# A nanobody against ribosomal protein uL10

The target was large ribosomal subunit protein uL10 from the Parcubacteria group.

Target sequence: MKTKQQKQETVKSLTAKFKTARMVAVTSFAKAGEKGLGVAQTQTLKRGLRADGGEYIVAKKRLVNIARQMAGLSDELDAEKLPGSVGVVVGGAEADAVKLAKDIYDFSKANPVFEIFGALLDKNFISKARFIELAKLPSREVLIGRLLGMMQYPIKGFMNAVGGNSRKLVMVLNQIAISKTK

Starting nanobody, numbered sequentially along the chain: QVQLVESGGGLVQAGGSLRLSCAASESISRFYAMGWFRQAPGPEREFVATIMWVVDILYYRNSVKGRFTISRDNAKNTVYLQMNNMKPEDTAVYYCAAGFGFRGYRVADFDYWGQGTQVTVSS

Predicted starting complex, target first:
């Protein structure tokens, strides 16, 4: 049981973090009257998030909402509407929102008691459904690789860049054909 | 390579409006973000307005907020920049950009760039 001073310190700390955060995600880690995340599972979550610039903070729903309101953030992220016990993921200003979303989503798949409510990204509310879409985006490396691997696309781009010089076009097509025989 | 084609630049009087368009040769759902940067005489491109596609979040440079509107047409793989109440300081080469950076509004977030279109605002 926290004293009035301890509650005030919690709100002050959360408010400061919310004001500078790029992402604030609200999660439930225990349903009312049900067994929640164990200590080991919670530490695994915290370590995974910290690696990607995230922090997991357990706090009472009311204190989360007060801090959100004091930070001037959207009322759409209402922790008091969630059943059970809540925690927030705070991604700092330089955090990779896609990586954090993946971390949170992957943890929720492995730990069904852990549920995602939604998030604020750059002060914009993101529903659970949109958050999962963000979490499912392929990595930058994968997306660049897919674009480089498209045969019709490289040929079309080459033709536009060459501007009708047929000798240069033949050389590029030969190079593409050679690379494919490997 | 992805190709980005800008159109709609030109000369406009102060207080006037222009609309820029940028068509991508690939589906825009493959990018994290698309949008507009500009470069006045000098070495740095500056952020103007971008969209983060999956979450439909719009980002604006503070100096253009309320005057410029970024929008999109997913079916045409096109982003637009409606520029209203233009000022001489808006004079620049405007570049369309698309990329996979996670912030969606810094130069480093953008991997593909158009050739640019000149916008000139006369007094």
């Amino acid at each position: 049981m926290k004293t009035k001073q301890q509650k005030q310190e919690t709100v002050k700390s959360l408010t400061a973090k919310f004001k500078t955060a790029r992402m604030v995600a609200v999660t439930s880690f225990a349903k009312a009257g049900e067994k929640g995340l164990g200590v080991a599972q919670t530490q695994t979550l915290k370590r995974g998030l910290r690696a990607d610039g995230g922090e997991y903070i357990v706090a009472k729903k009311r204190l989360v909402n007060i801090a959100r309101q004091m930070a001037g953030l959207s009322d759409e992220l209402d922790a008091e509407k969630l059943p059970g016990s809540v925690g927030v993921v705070v991604g700092g200003a330089e955090a990779d929102a896609v990586k954090l979303a993946k971390d949170i989503y992957d943890f929720s798949k492995a730990n069904p008691v852990f549920e995602i409510f939604g998030a604020l990204l750059d002060k914009n509310f993101i529903s659970k459904a949109r958050f999962i879409e963000l979490a499912k985006l392929p990595s930058r490396e994968v997306l660049i690789g897919r674009l480089l691997g498209m045969m019709q696309y490289p040929i079309k781009g080459f033709m536009n860049a060459v501007g009708g010089n047929s000798r240069k076009l033949v050389m590029v097509l030969n190079q593409i054909a050679i690379s494919k025989t490997k | 390579q992805v190709q980005l084609v800008e159109s709609g630049g030109g000369l406009v009087q102060a207080g006037g409006s222009l609309r820029l368009s940028c068509a991508a040769s690939e589906s825009i759902s493959r990018f994290y973000a698309m949008g507009w940067f500009r470069q006045a005489p000098g070495p740095e491109r500056e952020f103007v307005a971008t969209i983060m596609w999956v979450v439909d979040i719009l980002y604006y440079r503070n100096s253009v907020k309320g005057r410029f509107t970024i929008s999109r047409d997913n079916a045409k793989n096109t982003v637009y920049l409606q520029m209203n109440n233009m000022k001489p300081e808006d004079t620049a080469v405007y570049y369309c950009a698309a990329g996979f950076g996670f912030r969606g509004y810094r130069v480093a977030d953008f991997d593909y760039w158009g050739q640019g279109t000149q916008v000139t605002v006369s007094s």

Nothing was measured in the lab: every structure was predicted, and every effect was judged from the modelled interface.

## CDR3 and CDR2 around the target's D122

The first mutant, Y105→N in the binder's CDR3, underperformed the starting design in silico. The tyrosine had only grazed target D122, and asparagine made no lasting contact. So marginal a contact explained little of the drop, and the starting design remained the template.

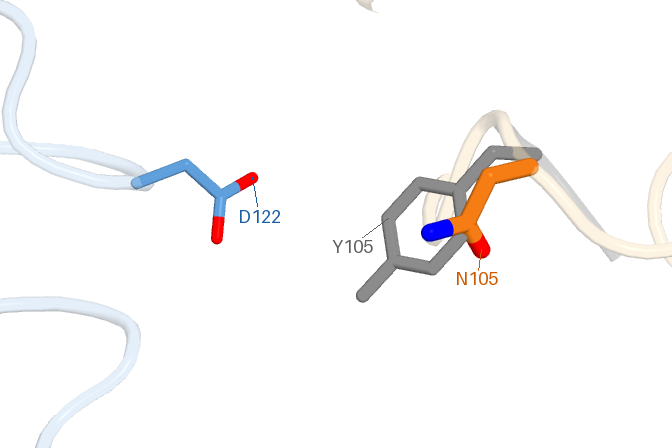
Y105→N beside target D122, with the old side chain in gray, the new one in orange and the target in blue. Only one of the repeated predictions is pictured each time, with dashes for its possible hydrogen bonds; a bond that most other predictions lack is treated as absent in the text.

With I57→R in CDR2, the predicted effect was strongly negative. The isoleucine had rested against target L121, N124 and I126, whereas the mutant could not be placed on the target with confidence. A long, charged side chain probably suited this largely nonpolar strand surface poorly.

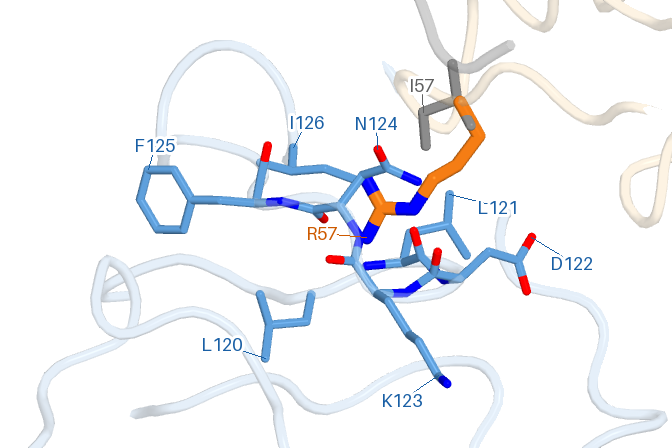
I57→R laid onto the template's pose, with target residues L120 to I126.

V54→A, also in CDR2, came out far behind in the prediction. The valine had lain against target E133 and L137 while its backbone hydrogen-bonded to R130. Alanine could in principle keep that bond, so the lack of any reliable binding mode suggested that the side chain's fit mattered.

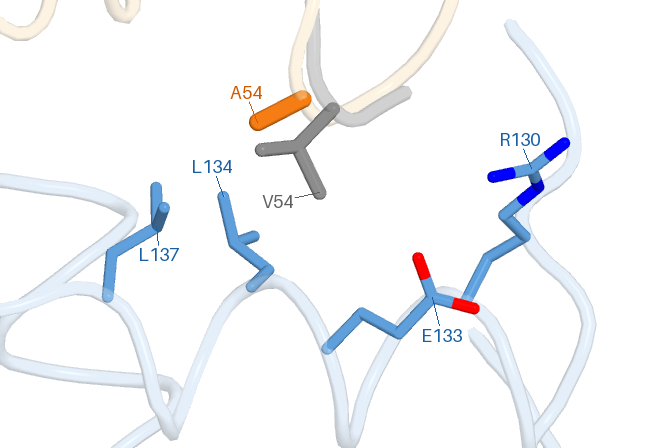
V54→A laid onto the template's pose, with target R130, E133, L134 and L137.

The CDR2 mutation Y59→F made the binder much less likely to bind, by the model. The tyrosine had both leaned on target D122 and hydrogen-bonded to it. Phenylalanine lacks only the hydroxyl, yet no dependable complex emerged, which pointed to that hydrogen bond as an anchor.

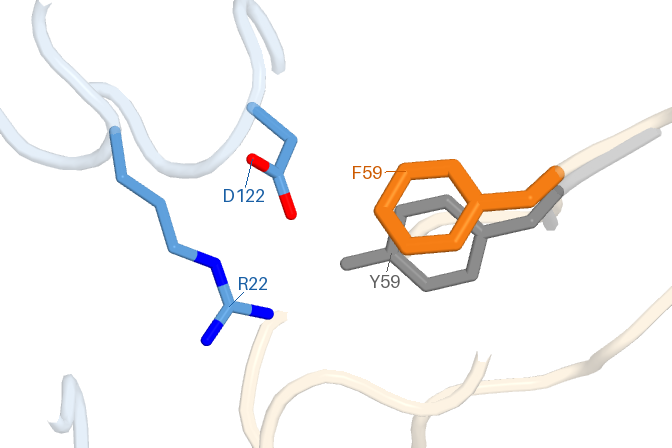
Y59→F laid onto the template's pose, with target R22 and D122.

Back in CDR3, Y105→L weakened the modelled interaction. Leucine lost the faint touch on target D122, and binder F102 moved from target A95 and D96 to A97, V98 and L121. Since neither a polar nor an aliphatic replacement had served, the tyrosine may have helped shape the loop.

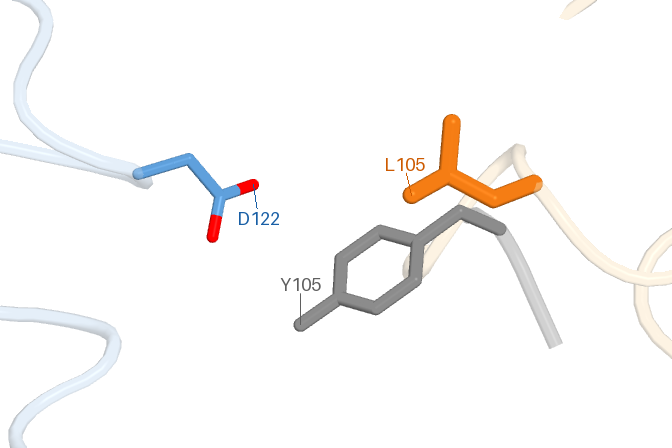
Y105→L beside target D122.

## CDR3 at the target's R22 and L147

R103→G came out behind in the prediction. The binder's arginine had lain along target R22, despite their like charges, with a backbone hydrogen bond to it and another bond to the backbone of target A93. Glycine merely brushed target R22 and D122, and binder F102 shifted as in the previous mutant. Relief from repulsion apparently did not repay the lost contacts.

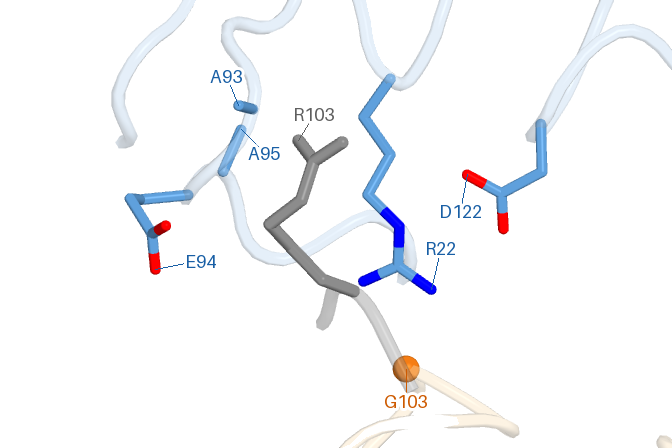
R103→G with target R22, A93, E94, A95 and D122.

Y112→D, at the end of CDR3, had a negative predicted effect. The ring had covered target L147, while aspartate, short and charged, found no steady partner. The pose shifted and binder Y32 gained a hydrogen bond to the backbone of target R140, which seemingly could not replace the nonpolar contact.

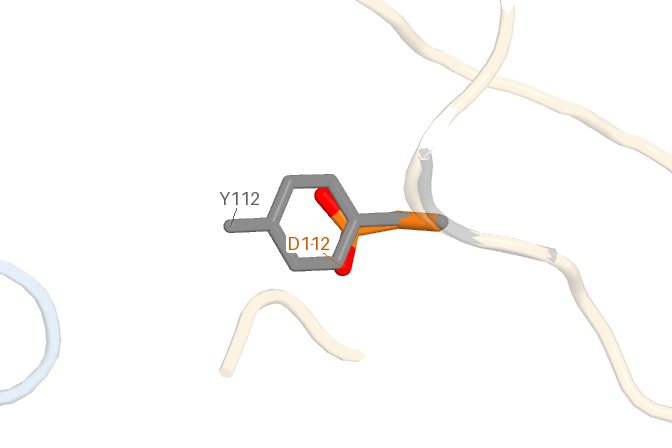
Y112→D with the old binder laid onto the new pose and no target residue near enough to draw.

The R103→Q mutant underperformed badly in silico. In place of the arginine's contacts with target R22 and A93, there was no trustworthy pose to inspect. Together with the glycine result, this suggested a need for arginine's reach or charge, though why glutamine fared worse was unclear.

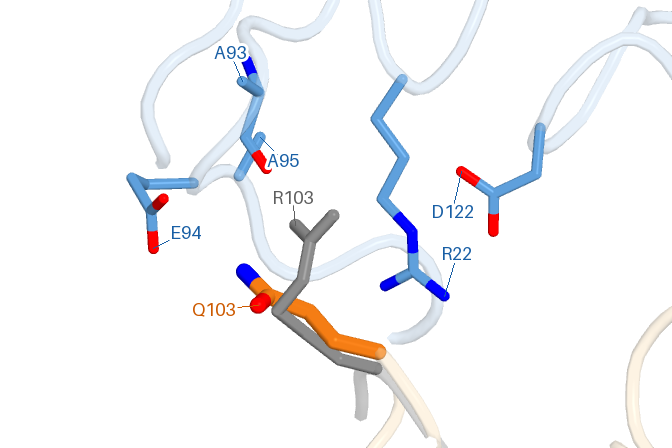
R103→Q laid onto the template's pose, with target R22, A93, E94, A95 and D122.

Next door, F102→H strengthened the modelled interaction and became the new template. Phenylalanine had sat against target A95 and D96, with a backbone hydrogen bond to R22. Histidine kept that bond and the D96 contact and added a hydrogen bond to R22, although binder R103 lost its backbone bond to the same residue. A compact ring able to accept a hydrogen bond plausibly suited this polar spot.

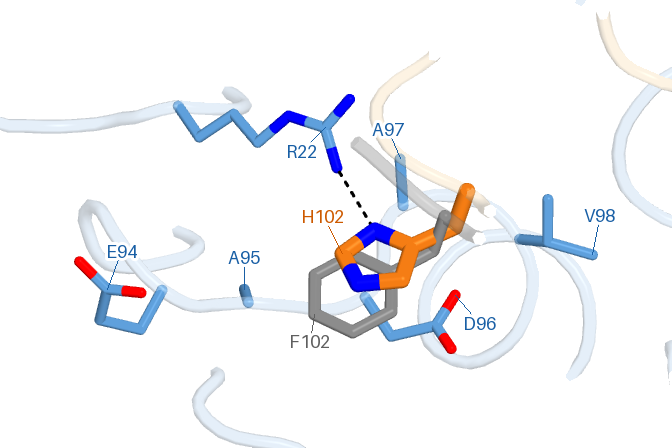
F102→H with target R22 and E94 to V98.

## CDR2 on the target's strands and helix

On the H102 template, the predicted effect of Y59→L was severely negative. Leucine offered neither the ring that had met target D122 nor the hydroxyl to bond with it, and the model settled on no convincing complex. This agreed with the phenylalanine result.

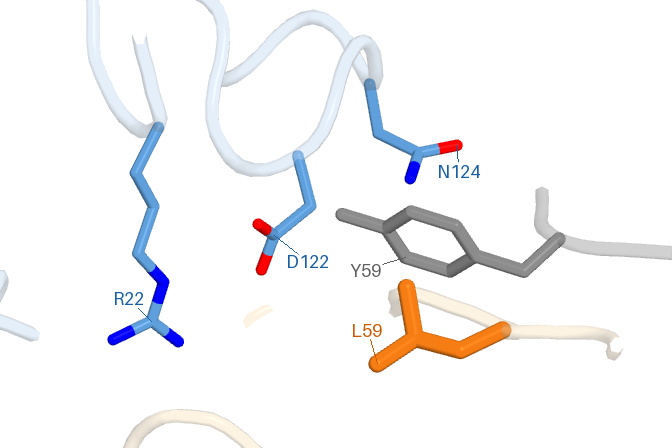
Y59→L with target R22, D122 and N124.

V54→Y left the binder far less likely to bind, by the model. In this template the valine nestled against target E133, L134 and L137, its backbone still bonded to R130, but with tyrosine the placement became uncertain. Given the alanine result, the site appeared to be size-selective in both directions.

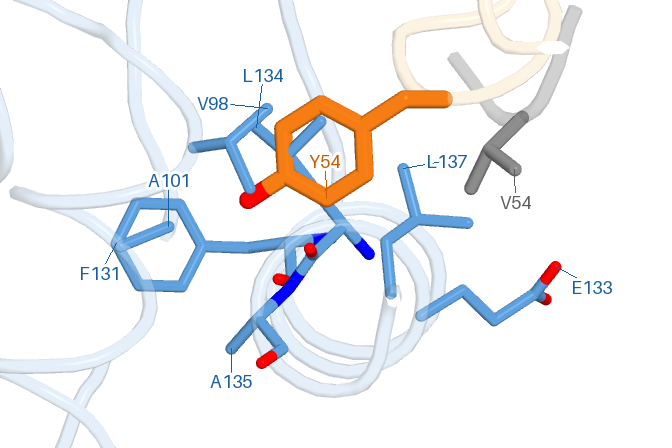
V54→Y laid onto the template's pose, with nearby target residues including E133, L134 and L137.

The modelled interaction also became much weaker with I57→F. The isoleucine had been touching target L121 and N124, and the mutant yielded no reliable pose. Since phenylalanine is nonpolar too, greasiness alone seemed insufficient, and the branched aliphatic shape probably counted.

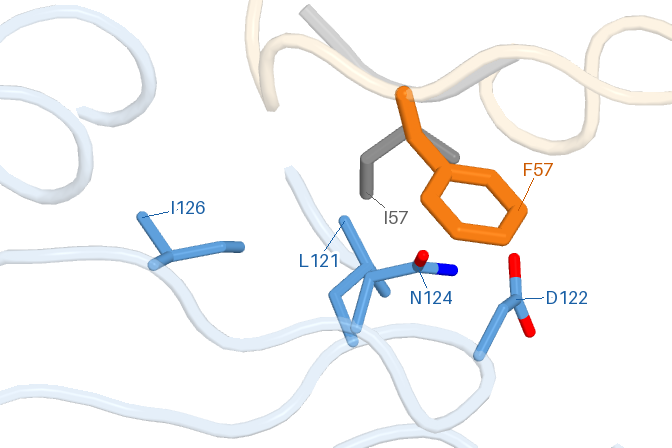
I57→F laid onto the template's pose, with target L121, D122, N124 and I126.

## The CDR3 and CDR2 loops and their neighboring contacts

H102→Y underperformed the template in silico. Tyrosine kept the backbone bond to target R22 and the D96 contact, touched A95 and hydrogen-bonded to the backbone of E94. Binder R103 and A108 also gained backbone bonds, to target R22 and R140 respectively. Histidine's additional bond to R22 was gone, however, and may have been worth more than these gains.

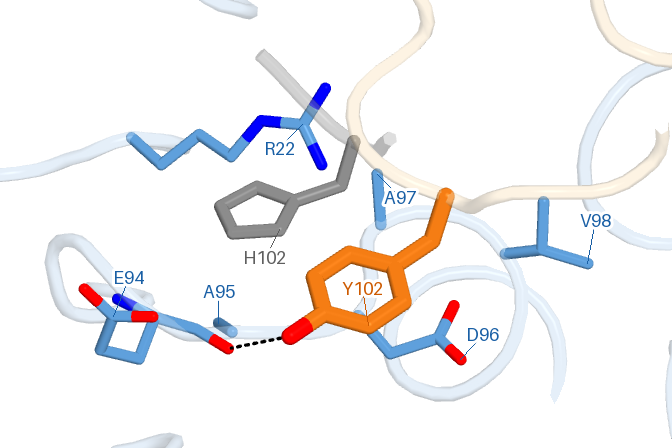
H102→Y with target R22 and E94 to V98.

For G101→D in CDR3, the predicted effect was negative. Glycine and aspartate alike only skimmed target R140, and no salt bridge formed. The contacts did not explain the result, though the loop may have needed glycine's backbone freedom.

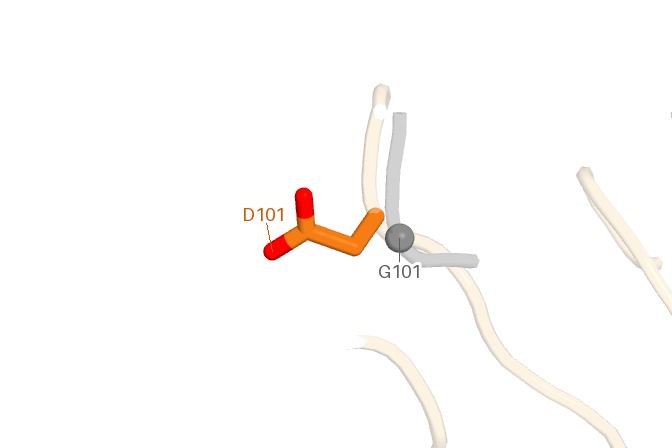
G101→D, with no target residue near enough to draw.

The CDR2 mutant W53→I came out ahead in the prediction and was carried forward with H102. Neither side chain made steady contact with the target, and binder F100 actually lost its contact with target I144. Any benefit was presumably indirect, perhaps in how the neighboring binder residues V54 and V55 were presented.

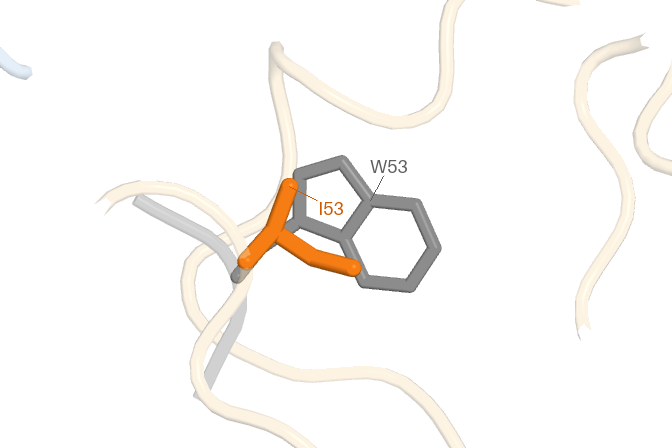
W53→I, with no target residue near enough to draw.

On that template, F100→L in CDR3 made the modelled interaction much weaker. Phenylalanine had rested on target L143, whereas leucine reached R140 and I144 as well. Meanwhile binder H102 lost its additional hydrogen bond to target R22, so the aromatic ring may have helped hold the loop in register.

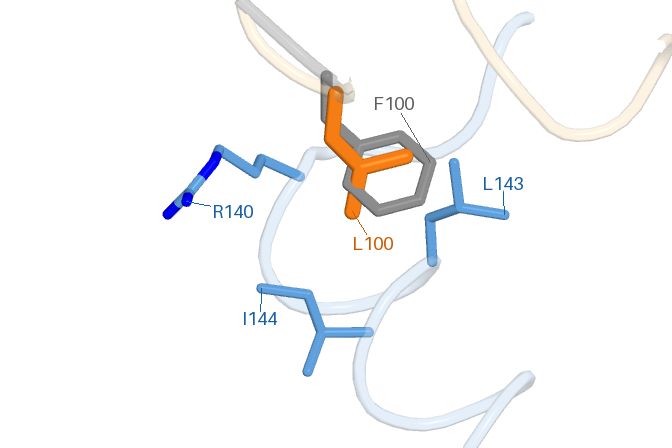
F100→L with the old binder laid onto the new pose, showing target R140, L143 and I144.

Y59→W fell far behind the template in the prediction. The tyrosine's contact and hydrogen bond with target D122 gave way to a complex the model could not place with confidence. Tryptophan can donate a hydrogen bond, but from a bulkier ring and a different position, so the geometry of the phenol was probably what mattered.

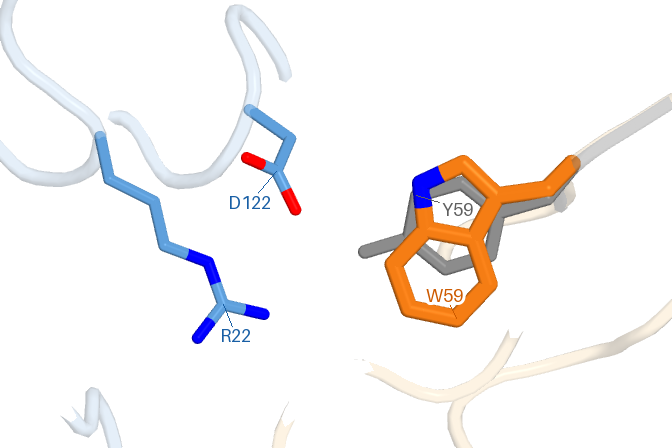
Y59→W laid onto the template's pose, with target R22 and D122.

## The interface as a whole

The best design carried F102→H and W53→I. It far outperformed the starting nanobody in silico, and its interface was predicted with confidence.

Final sequence: QVQLVESGGGLVQAGGSLRLSCAASESISRFYAMGWFRQAPGPEREFVATIMIVVDILYYRNSVKGRFTISRDNAKNTVYLQMNNMKPEDTAVYYCAAGFGHRGYRVADFDYWGQGTQVTVSS

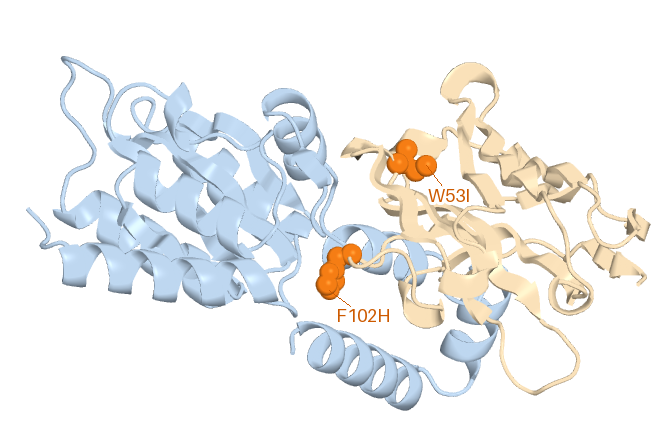
The final complex, with the target in pale blue, the binder in pale orange and the side chains changed from the start as orange spheres.

In CDR2, the predictions favored a close fit: valine at binder position 54 against target E133 and L137, isoleucine at 57 on L121, N124 and I126, and tyrosine at 59 to hydrogen-bond with D122. Every replacement at these positions was strongly disfavored. Binder M52 and V55 added nonpolar contacts and Y32 in CDR1 lay against target V98, L137 and L143, but none of these was varied.

In CDR3, the model favored aromatic rings at 100 and 112, covering target L143 and L147. It preferred histidine at 102, bonded to target R22, and arginine at 103, which in the final design reached the backbone of target A93 and formed a salt bridge with E94. Binder D111, never mutated, paired with target R140. Positions with little or no direct contact mattered too, with isoleucine preferred at 53, glycine at 101 and tyrosine at 105.

The predictions argued against resizing the snug CDR2 side chains, removing or displacing the hydroxyl that met target D122, and putting charges on the target's nonpolar patches. Nor did they reward extra contacts that came at the expense of the histidine's bond to target R22.